Engineer: The target is an HTH merR-type domain-containing protein from Micrococcales, possibly just one domain of it: MLLPEVHVDEPVTISVAAELLGITVDTIRYYEKEGIAPAPGRGPDGWRRYDTAALTWLAGTLMLRGTGMSVQEMREYAAAYRAGADDAERLALLEEHHAAVLERQAEVQRHLAALERKIAAYRQAIATTSSSAQPAARTR

The starting binder is a nanobody: EVQLQASGGGLVQAGGSLRLSCAASRSIFRYLNMGWYRQAPGKQRELVASITNRGSTNYPDSVKGRFAISRDNAENTVYLQMNSLKPEDTAVYYCNTSLFGYFDFWGQGTQVTVSS

Predicted structure:
Amino acid sequence: MLLPEVHVDEPVTISVAAELLGITVDTIRYYEKEGIAPAPGRGPDGWRRYDTAALTWLAGTLMLRGTGMSVQEMREYAAAYRAGADDAERLALLEEHHAAVLERQAEVQRHLAALERKIAAYRQAIATTSSSAQPAARTR
Amino acid sequence: EVQLQASGGGLVQAGGSLRLSCAASRSIFRYLNMGWYRQAPGKQRELVASITNRGSTNYPDSVKGRFAISRDNAENTVYLQMNSLKPEDTAVYYCNTSLFGYFDFWGQGTQVTVSS
């Protein structure tokens, strides 16, 4: 069983939002300025307020950024949402990003395999030196 | 960053009781949904209790009726009351919160040992 999604009963301040999301207030303001996050609601005092929907959008944005989505790509995703793009259009943008992430993952796997071969070569050279006086070939 | 601190483990005889505590950051605790997990040697980590920020609880059948999770927002703390303890409850117990479906935060574990 999984923990339920976070819910705020009343909209929270920007500093509480930043703490919940593990980011700075300046980062939240940057995303709003860049059109990555929608403008938040305002309380009676005129200050920014973040309800569950706003927090969920920001958290999804942070996840996408963490998977390597560029600021420009995030702007495009947010702009499509604001323009009323249907679910299929938004899905296509996410699928494009998913494919790019898989490609980067495959590249990391290729580099890991090369690293493993290098480690194995050093281990063989050490074992050969330990068991014999004969010269051993060393690989890079 | 959410910081969680679990405590209250120890050694107890079978049939006994123990109460675990997990404290979180005071400014955000009331927004957190909290869970307790356990992991015995050689076994997978399993959820044993959860509580929402609104107070709804959930338990797997293996502990239902014996374990009770609760929260105290004034003390920024979630508790696990464990009653009728059995040797198979022996494990390291962890507290956890998950934010927005994307972020998992774990406390340090506390050892619970139930002697026969």
């Amino acid at each position: 069983m999984l923990l339920p999604e976070v819910h705020v009963d009343e909209p929270v301040t920007i500093s509480v939002a930043a703490e919940l999301l593990g980011i700075t207030v300046d980062t939240i303001r940057y995303y709003e300025k860049e059109g990555i996050a929608p403008a938040p609601g305002r309380g009676p005092d005129g200050w920014r307020r973040y309800d569950t929907a706003a927090l969920t959008w920001l958290a999804g944005t942070l996840m996408l950024r963490g998977t390597g989505m560029s600021v420009q790509e995030m702007r495009e995703y947010a702009a499509a949402y604001r323009a009323g793009a249907d679910d299929a259009e938004r899905l296509a943008l996410l699928e494009e990003h998913h494919a790019a992430v898989l490609e980067r993952q495959a590249e990391v796997q290729r580099h890991l395999a090369a690293l493993e071969r290098k480690i194995a070569a050093y281990r063989q050279a050490i074992a050969t030196t330990s068991s014999s006086a004969q010269p051993a070939a060393r690989t890079r | 960053e959410v910081q969680l601190q679990a405590s209250g483990g120890g050694l107890v005889q079978a049939g006994g009781s123990l109460r675990l505590s997990c404290a979180a950051s005071r400014s955000i605790f009331r927004y957190l949904n909290m869970g307790w997990y356990r992991q015995a040697p050689g076994k997978q980590r399993e959820l044993v209790a959860s509580i929402t920020n609104r107070g709804s609880t959930n338990y797997p059948d293996s502990v239902k009726g014996r374990f009770a999770i609760s929260r105290d927002n004034a003390e920024n703390t979630v508790y696990l009351q464990m009653n009728s303890l059995k040797p198979e409850d022996t494990a390291v117990y962890y507290c956890n919160t998950s934010l927005f479906g994307y972020f998992d935060f774990w406390g340090q574990g506390t050892q619970v040992t139930v002697s026969s």

Numbering runs sequentially along each chain, not by an antibody scheme. What is the site like?

Analyst: It is largely hydrophobic. The nanobody's CDR1 meets target Glu19 and Leu20, on a helix, and nearby loop residues. Its CDR2 reaches the target's N-terminal loop, while CDR3 covers target Val6, Leu21 and a helical patch around Ala59, Leu62 and Met63. All structures here are models, so every binding effect is predicted rather than measured.

Engineer: The starting design is our incumbent. Summarise the predicted effect of changing its Tyr31 to Gln and Phe100 to Leu.

Analyst: Greatly reduced binding, with no reliable placement. Tyr31, in CDR1, lies against target Val8, Val12, Val16 and Leu20, and Phe100, in CDR3, against Val6, Leu21, Leu55 and Ala59. Removing both rings probably leaves these greasy surfaces poorly covered.

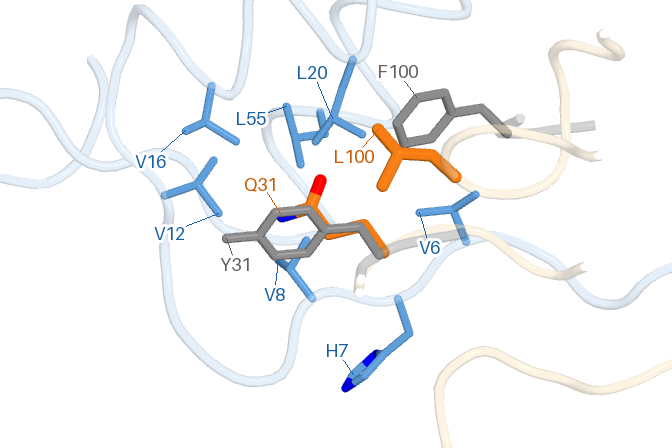
Tyr31 to Gln and Phe100 to Leu, overlaid on the earlier pose near target Val6, Val8 and Leu20, with old side chains gray, new ones orange and target residues blue. Throughout, dashed lines are the polar contacts of just the one model drawn; the text counts only contacts that most of the models share.

Engineer: True or false: with Phe100 to Ala and Tyr102 to Phe, the variant is predicted to bind less tightly than the incumbent.

Analyst: True, and its position becomes uncertain. Alanine gives up most of the bulk at binder position 100, while Tyr102, which touches target Ala59, Gly60 and Met63, loses its hydroxyl.

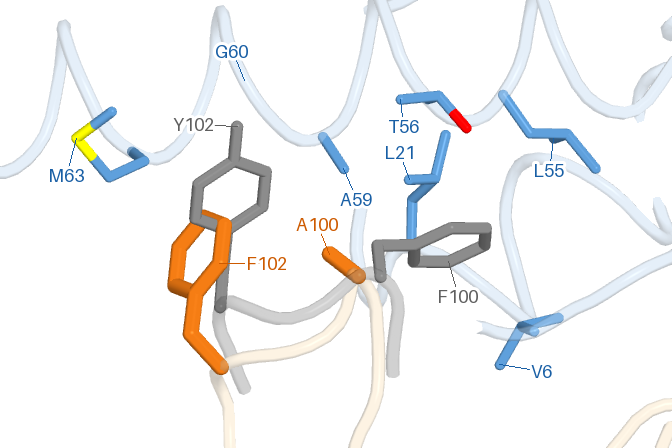
Phe100 to Ala and Tyr102 to Phe, overlaid on the earlier pose near target Leu21, Ala59 and Met63.

Engineer: Is the interaction likely to be reinforced by Phe100 to Ala, Tyr102 to Phe and Phe103 to Leu together?

Analyst: Yes, likely reinforced, and this becomes the incumbent. The nanobody resettles: Ala100 makes a backbone hydrogen bond with target Leu20 and touches Leu21 and Ala59. Binder Phe102 covers target Leu62 and Met63, and binder Leu99 gains Leu20, though some contacts with the target's N-terminus go.

Only Leu103 separates this from the previous variant, so it makes the difference in this background. It merely grazes target Leu21, whereas Phe103 lay against Ala59 and Leu62. Perhaps removing that ring lets CDR3 reseat.

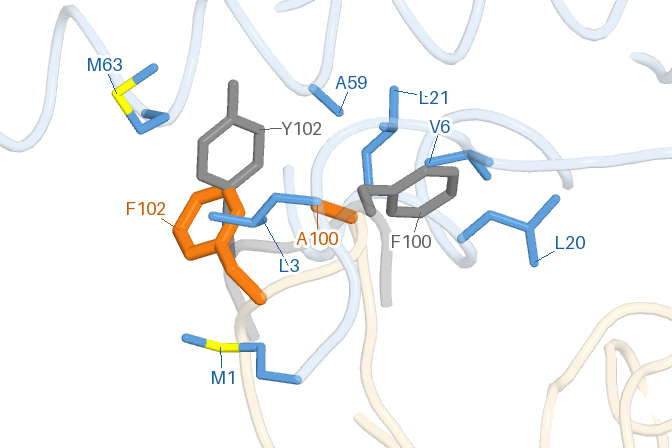
Phe100 to Ala and Tyr102 to Phe near target Leu20, Leu21 and Met63, with the old binder overlaid on the new pose.

Engineer: Ile28 to Tyr, Tyr31 to Phe and Gly101 to Asn: good idea or bad for binding?

Analyst: Bad idea; predicted binding drops sharply, with no dependable pose. Binder Ile28 sits against target Glu19 and Leu20, where a ring may not fit. Tyr31 also loses its hydroxyl and Gly101 its flexibility, so the cause is unresolved.

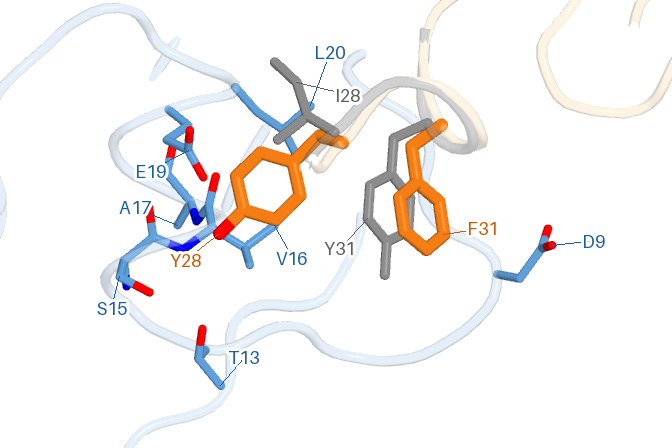
Ile28 to Tyr and Tyr31 to Phe, overlaid on the earlier pose near target Val16, Glu19 and Leu20.

Engineer: Does Ala100 to Trp hurt binding?

Analyst: Yes, the prediction is that it hurts. Tryptophan reaches target Leu62 and Met63 and hydrogen-bonds to the backbone of Leu21. But the backbone bond with target Leu20 goes, and binder Phe102 loses Leu62. The large ring seems to compete with its neighbour.

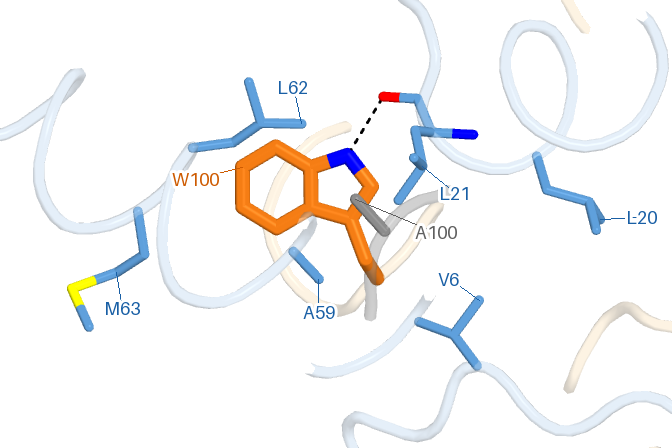
Ala100 to Trp among target Leu21, Ala59, Leu62 and Met63.

Engineer: Report the expected outcome of Arg54 to Phe, Leu99 to Val and Gly101 to Val.

Analyst: Likely much impaired, with no clear docking position. In the incumbent, CDR2's Arg54 touches target His7, Leu99 meets Leu20, and Gly101 brushes Val6. A branched residue replacing glycine may strain CDR3, but that change isn't isolated.

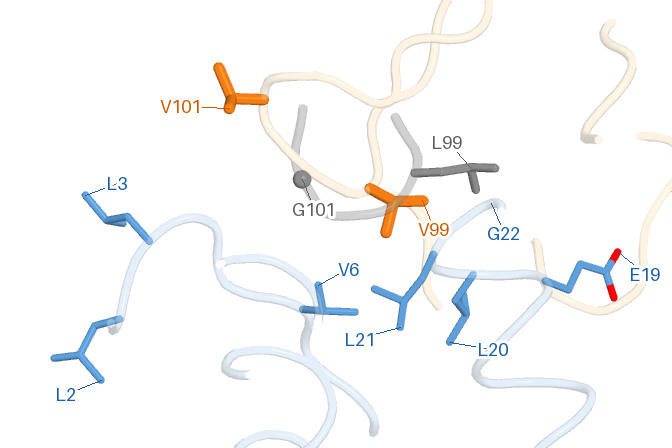
Leu99 to Val and Gly101 to Val near target Leu3, Val6 and Leu20.

Engineer: Summarise the consequence of Leu32 to Phe, Gly101 to Ser and Phe102 to Asp.

Analyst: Far weaker predicted binding, and no settled pose. Binder Leu32 and Gly101 hardly reach the target, but Phe102 covers its Leu62 and Met63. Putting a charge against that nonpolar patch is a plausible cost.

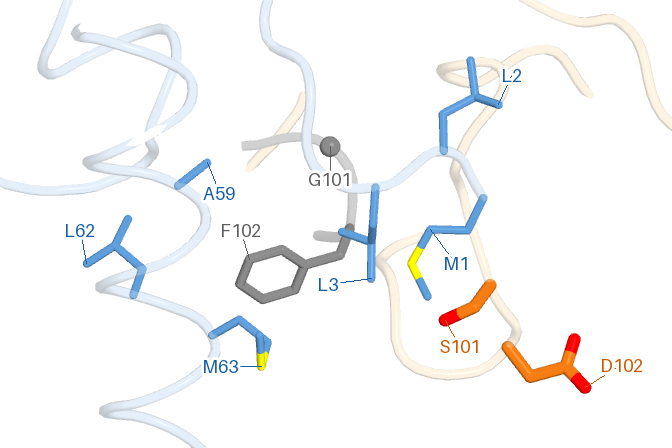
Gly101 to Ser and Phe102 to Asp, overlaid on the earlier pose near target Leu62 and Met63.

Engineer: True or false: Ser27 to Arg with Gly101 to Met weakens predicted binding.

Analyst: True, severely, and the placement is unreliable. Binder Ser27 just brushes target Glu19, and Gly101 brushes Val6. Arginine could in principle pair with glutamate, but either long side chain might crowd the interface.

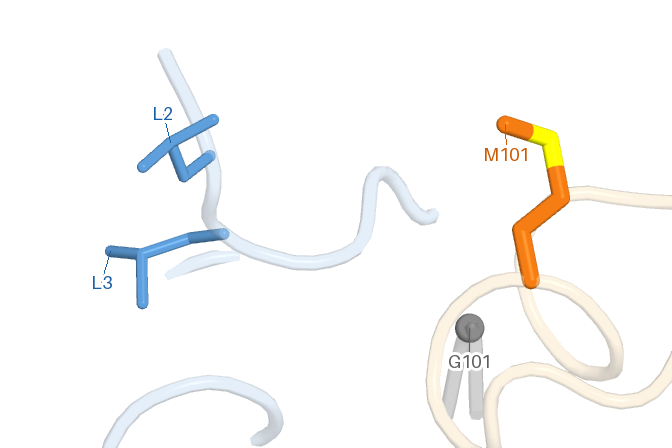
Gly101 to Met near target Leu2 and Leu3.

Engineer: Is Ala100 to Gly likely to reinforce the interaction?

Analyst: No, it is likely to undermine it badly, leaving no trustworthy pose. The lost methyl group touches target Leu21 and Ala59. Glycine may also loosen the backbone that bonds to target Leu20.

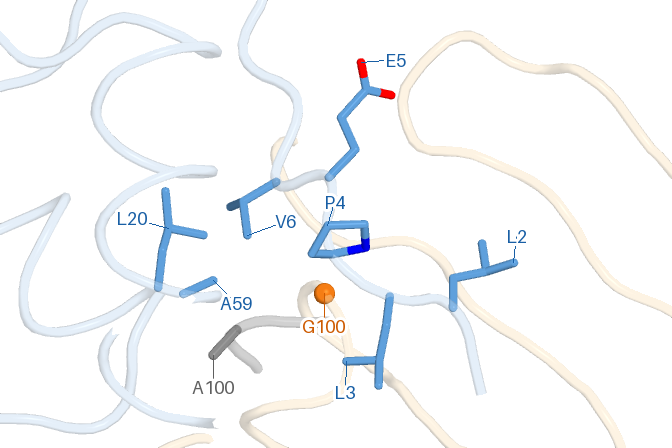
Ala100 to Gly, overlaid on the earlier pose near target Val6, Leu20 and Ala59.

Engineer: Ile28 to Val: good idea or bad?

Analyst: Neither, really. Predicted binding holds steady, and the incumbent stays. Valine keeps target Glu19 and Leu20 as the nanobody shifts. Framework Glu1 gains target Gly22, and framework Val2 and Ser25 hydrogen-bond with Glu19. In exchange, binder Tyr31 loses target Val16, and CDR2's Asn53 and Arg54 lose their hold on His7.

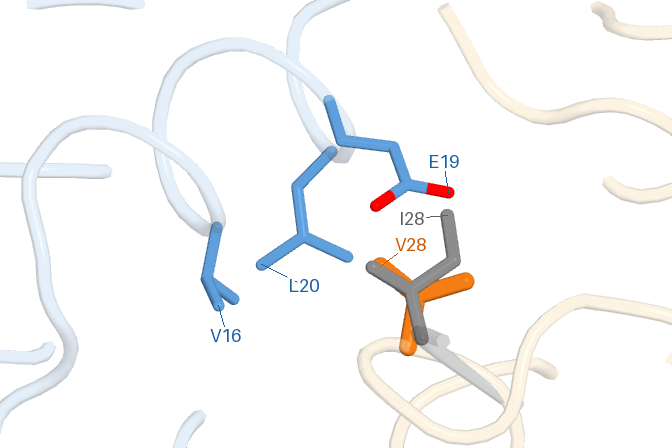
Ile28 to Val beside target Val16, Glu19 and Leu20.

Engineer: Do Ser27 to Thr, Tyr31 to Leu and Phe102 to Glu hurt binding?

Analyst: Yes, heavily in the prediction, and no convincing pose emerges. Threonine is a modest change near target Glu19. The likelier costs are losing Tyr31's broad ring and bringing a charge to target Leu62 and Met63.

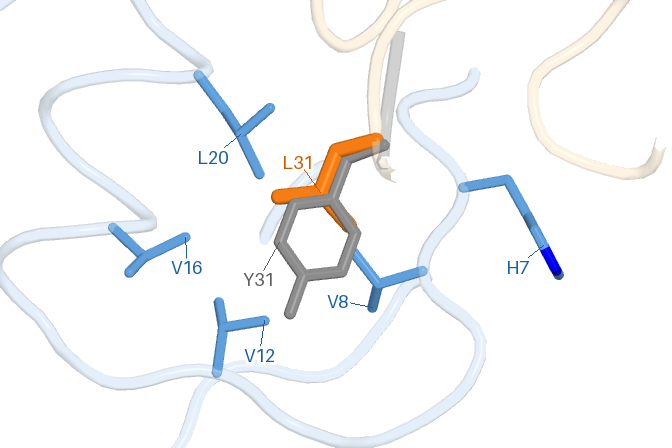
Tyr31 to Leu, overlaid on the earlier pose near target Val8, Val12, Val16 and Leu20.

Engineer: Report the expected outcome of Asn33 to Val, Ala100 to Leu and Phe102 to Ile.

Analyst: Likely far worse, with the placement in doubt. Binder Asn33 has no lasting contact to lose. Leucine may crowd the space by target Leu21 and Ala59, and isoleucine may cover Leu62 and Met63 less well than a ring.

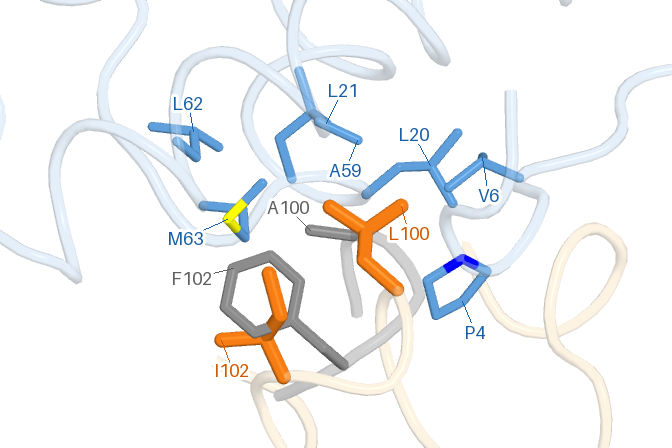
Ala100 to Leu and Phe102 to Ile near target Leu21, Ala59, Leu62 and Met63.

Engineer: Summarise the consequence of Ile28 to Val with Leu99 to Ile.

Analyst: Enhanced predicted binding, making this the incumbent. The shift seen with Val28 alone recurs, with the same framework gains and CDR2 losses. Binder position 99 moves from target Leu20 to Val6. Since Val28 alone is neutral, Ile99 supplies the gain in this background, perhaps because its branching suits the shifted pose.

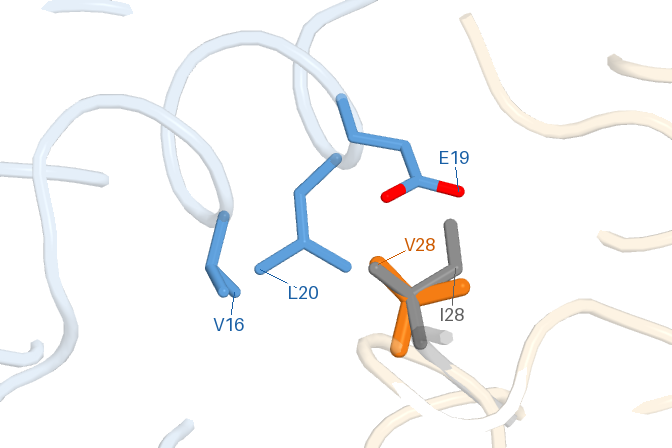
Ile28 to Val near target Val16, Glu19 and Leu20.

Engineer: True or false: Ile99 to Val is predicted to bind less tightly.

Analyst: False; modelled binding is roughly equal, so Ile99 stays. Valine also branches next to the backbone and still touches target Val6, suggesting the extra carbon matters little.

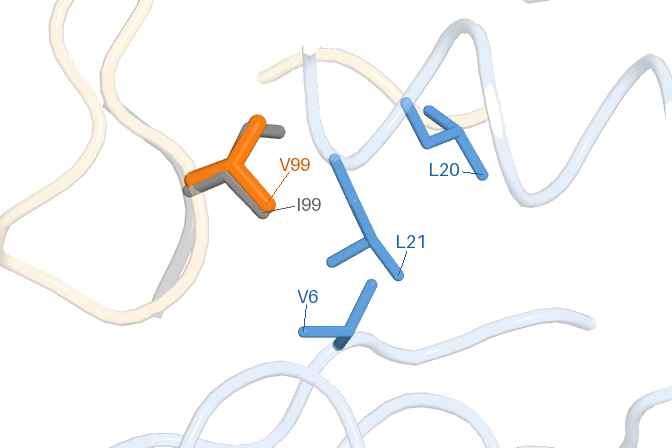
Ile99 to Val near target Val6, Leu20 and Leu21.

Engineer: Is the interaction likely to be reinforced by Tyr31 to Phe and Phe102 to Leu?

Analyst: No, likely much undermined. Phe31 keeps target Val8, Val12 and Leu20, but Leu102 retains only Met63, giving up Ala59 and Leu62. Binder Glu1 also loses target Gly22. That points to position 102, though Tyr31's hydroxyl may matter too.

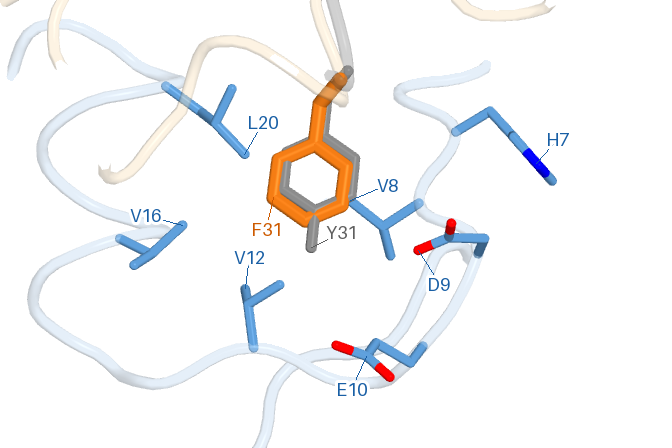
Tyr31 to Phe near target Val8, Val12 and Leu20.

Engineer: Arg54 to Asn and Gly101 to Phe: good idea or bad?

Analyst: Bad idea; predicted binding drops. Binder position 54 loses its faint touch on target His7, while Phe101 rests on Pro4, which glycine only skims. These contacts don't explain the drop.

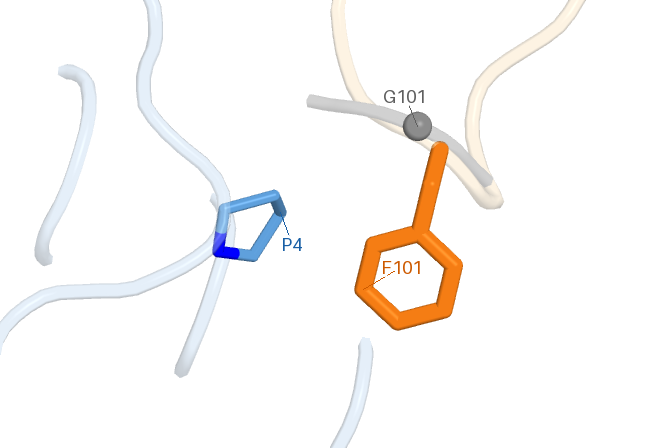
Gly101 to Phe beside target Pro4.

Engineer: Does Ser98 to Thr hurt binding?

Analyst: No, it is predicted to help, and it is kept. Neither residue makes lasting contact with the target. Threonine might steady the base of CDR3, but the contacts offer no explanation.

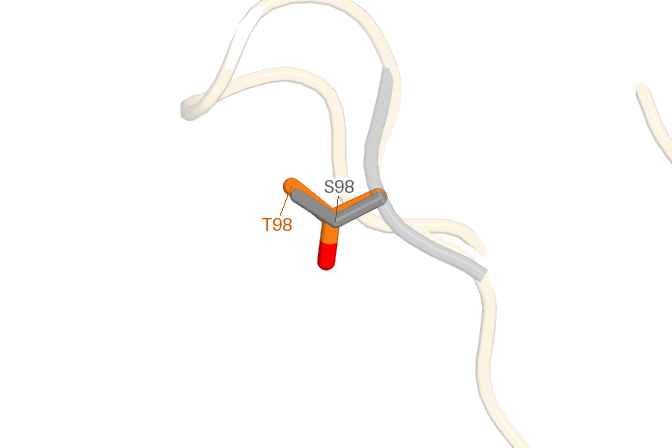
Ser98 to Thr, with no target residue close enough to draw.

Engineer: Which design is best overall?

Analyst: That variant, carrying Val28, Thr98, Ile99, Ala100, Phe102 and Leu103. Its predicted binding is far better than the starting design's, though the interface is modelled with only moderate confidence: EVQLQASGGGLVQAGGSLRLSCAASRSVFRYLNMGWYRQAPGKQRELVASITNRGSTNYPDSVKGRFAISRDNAENTVYLQMNSLKPEDTAVYYCNTTIAGFLDFWGQGTQVTVSS

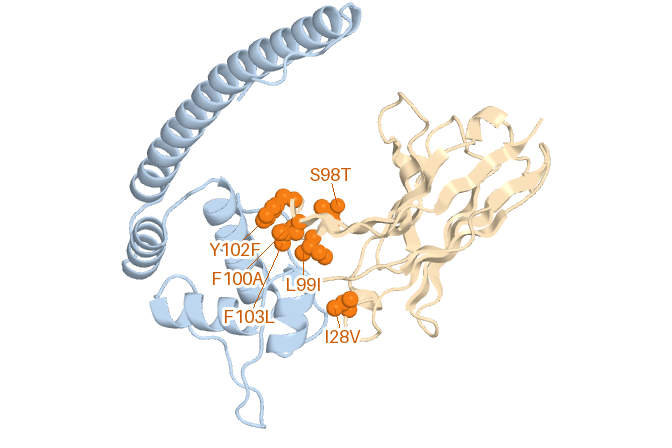
The final complex, with the target pale blue, the binder pale orange and side chains that differ from the start as orange spheres.

Engineer: So what does this target want from a binder?

Analyst: The predictions favor hydrophobic coverage edged by hydrogen bonds. Binder Phe102 spreads its ring over target Leu3, Ala59, Leu62 and Met63, with Leu103 alongside on Leu21 and Leu62. Binder Tyr31 covers target Val8, Val12 and Leu20. Compact, branched side chains suit binder position 28, against target Glu19 and Leu20, and position 99, against Val6. Target Glu19 takes hydrogen bonds from binder Ser25, Ser27 and the Val2 backbone.

They also favor threonine at binder position 98 and alanine at 100, although neither is a notable contact in the final model. Avoid glycine or tryptophan at 100. Every variant that replaces binder Tyr31 or Gly101, or puts an acidic or aliphatic residue at 102, fares worse, but always alongside other changes, so those cautions are less certain.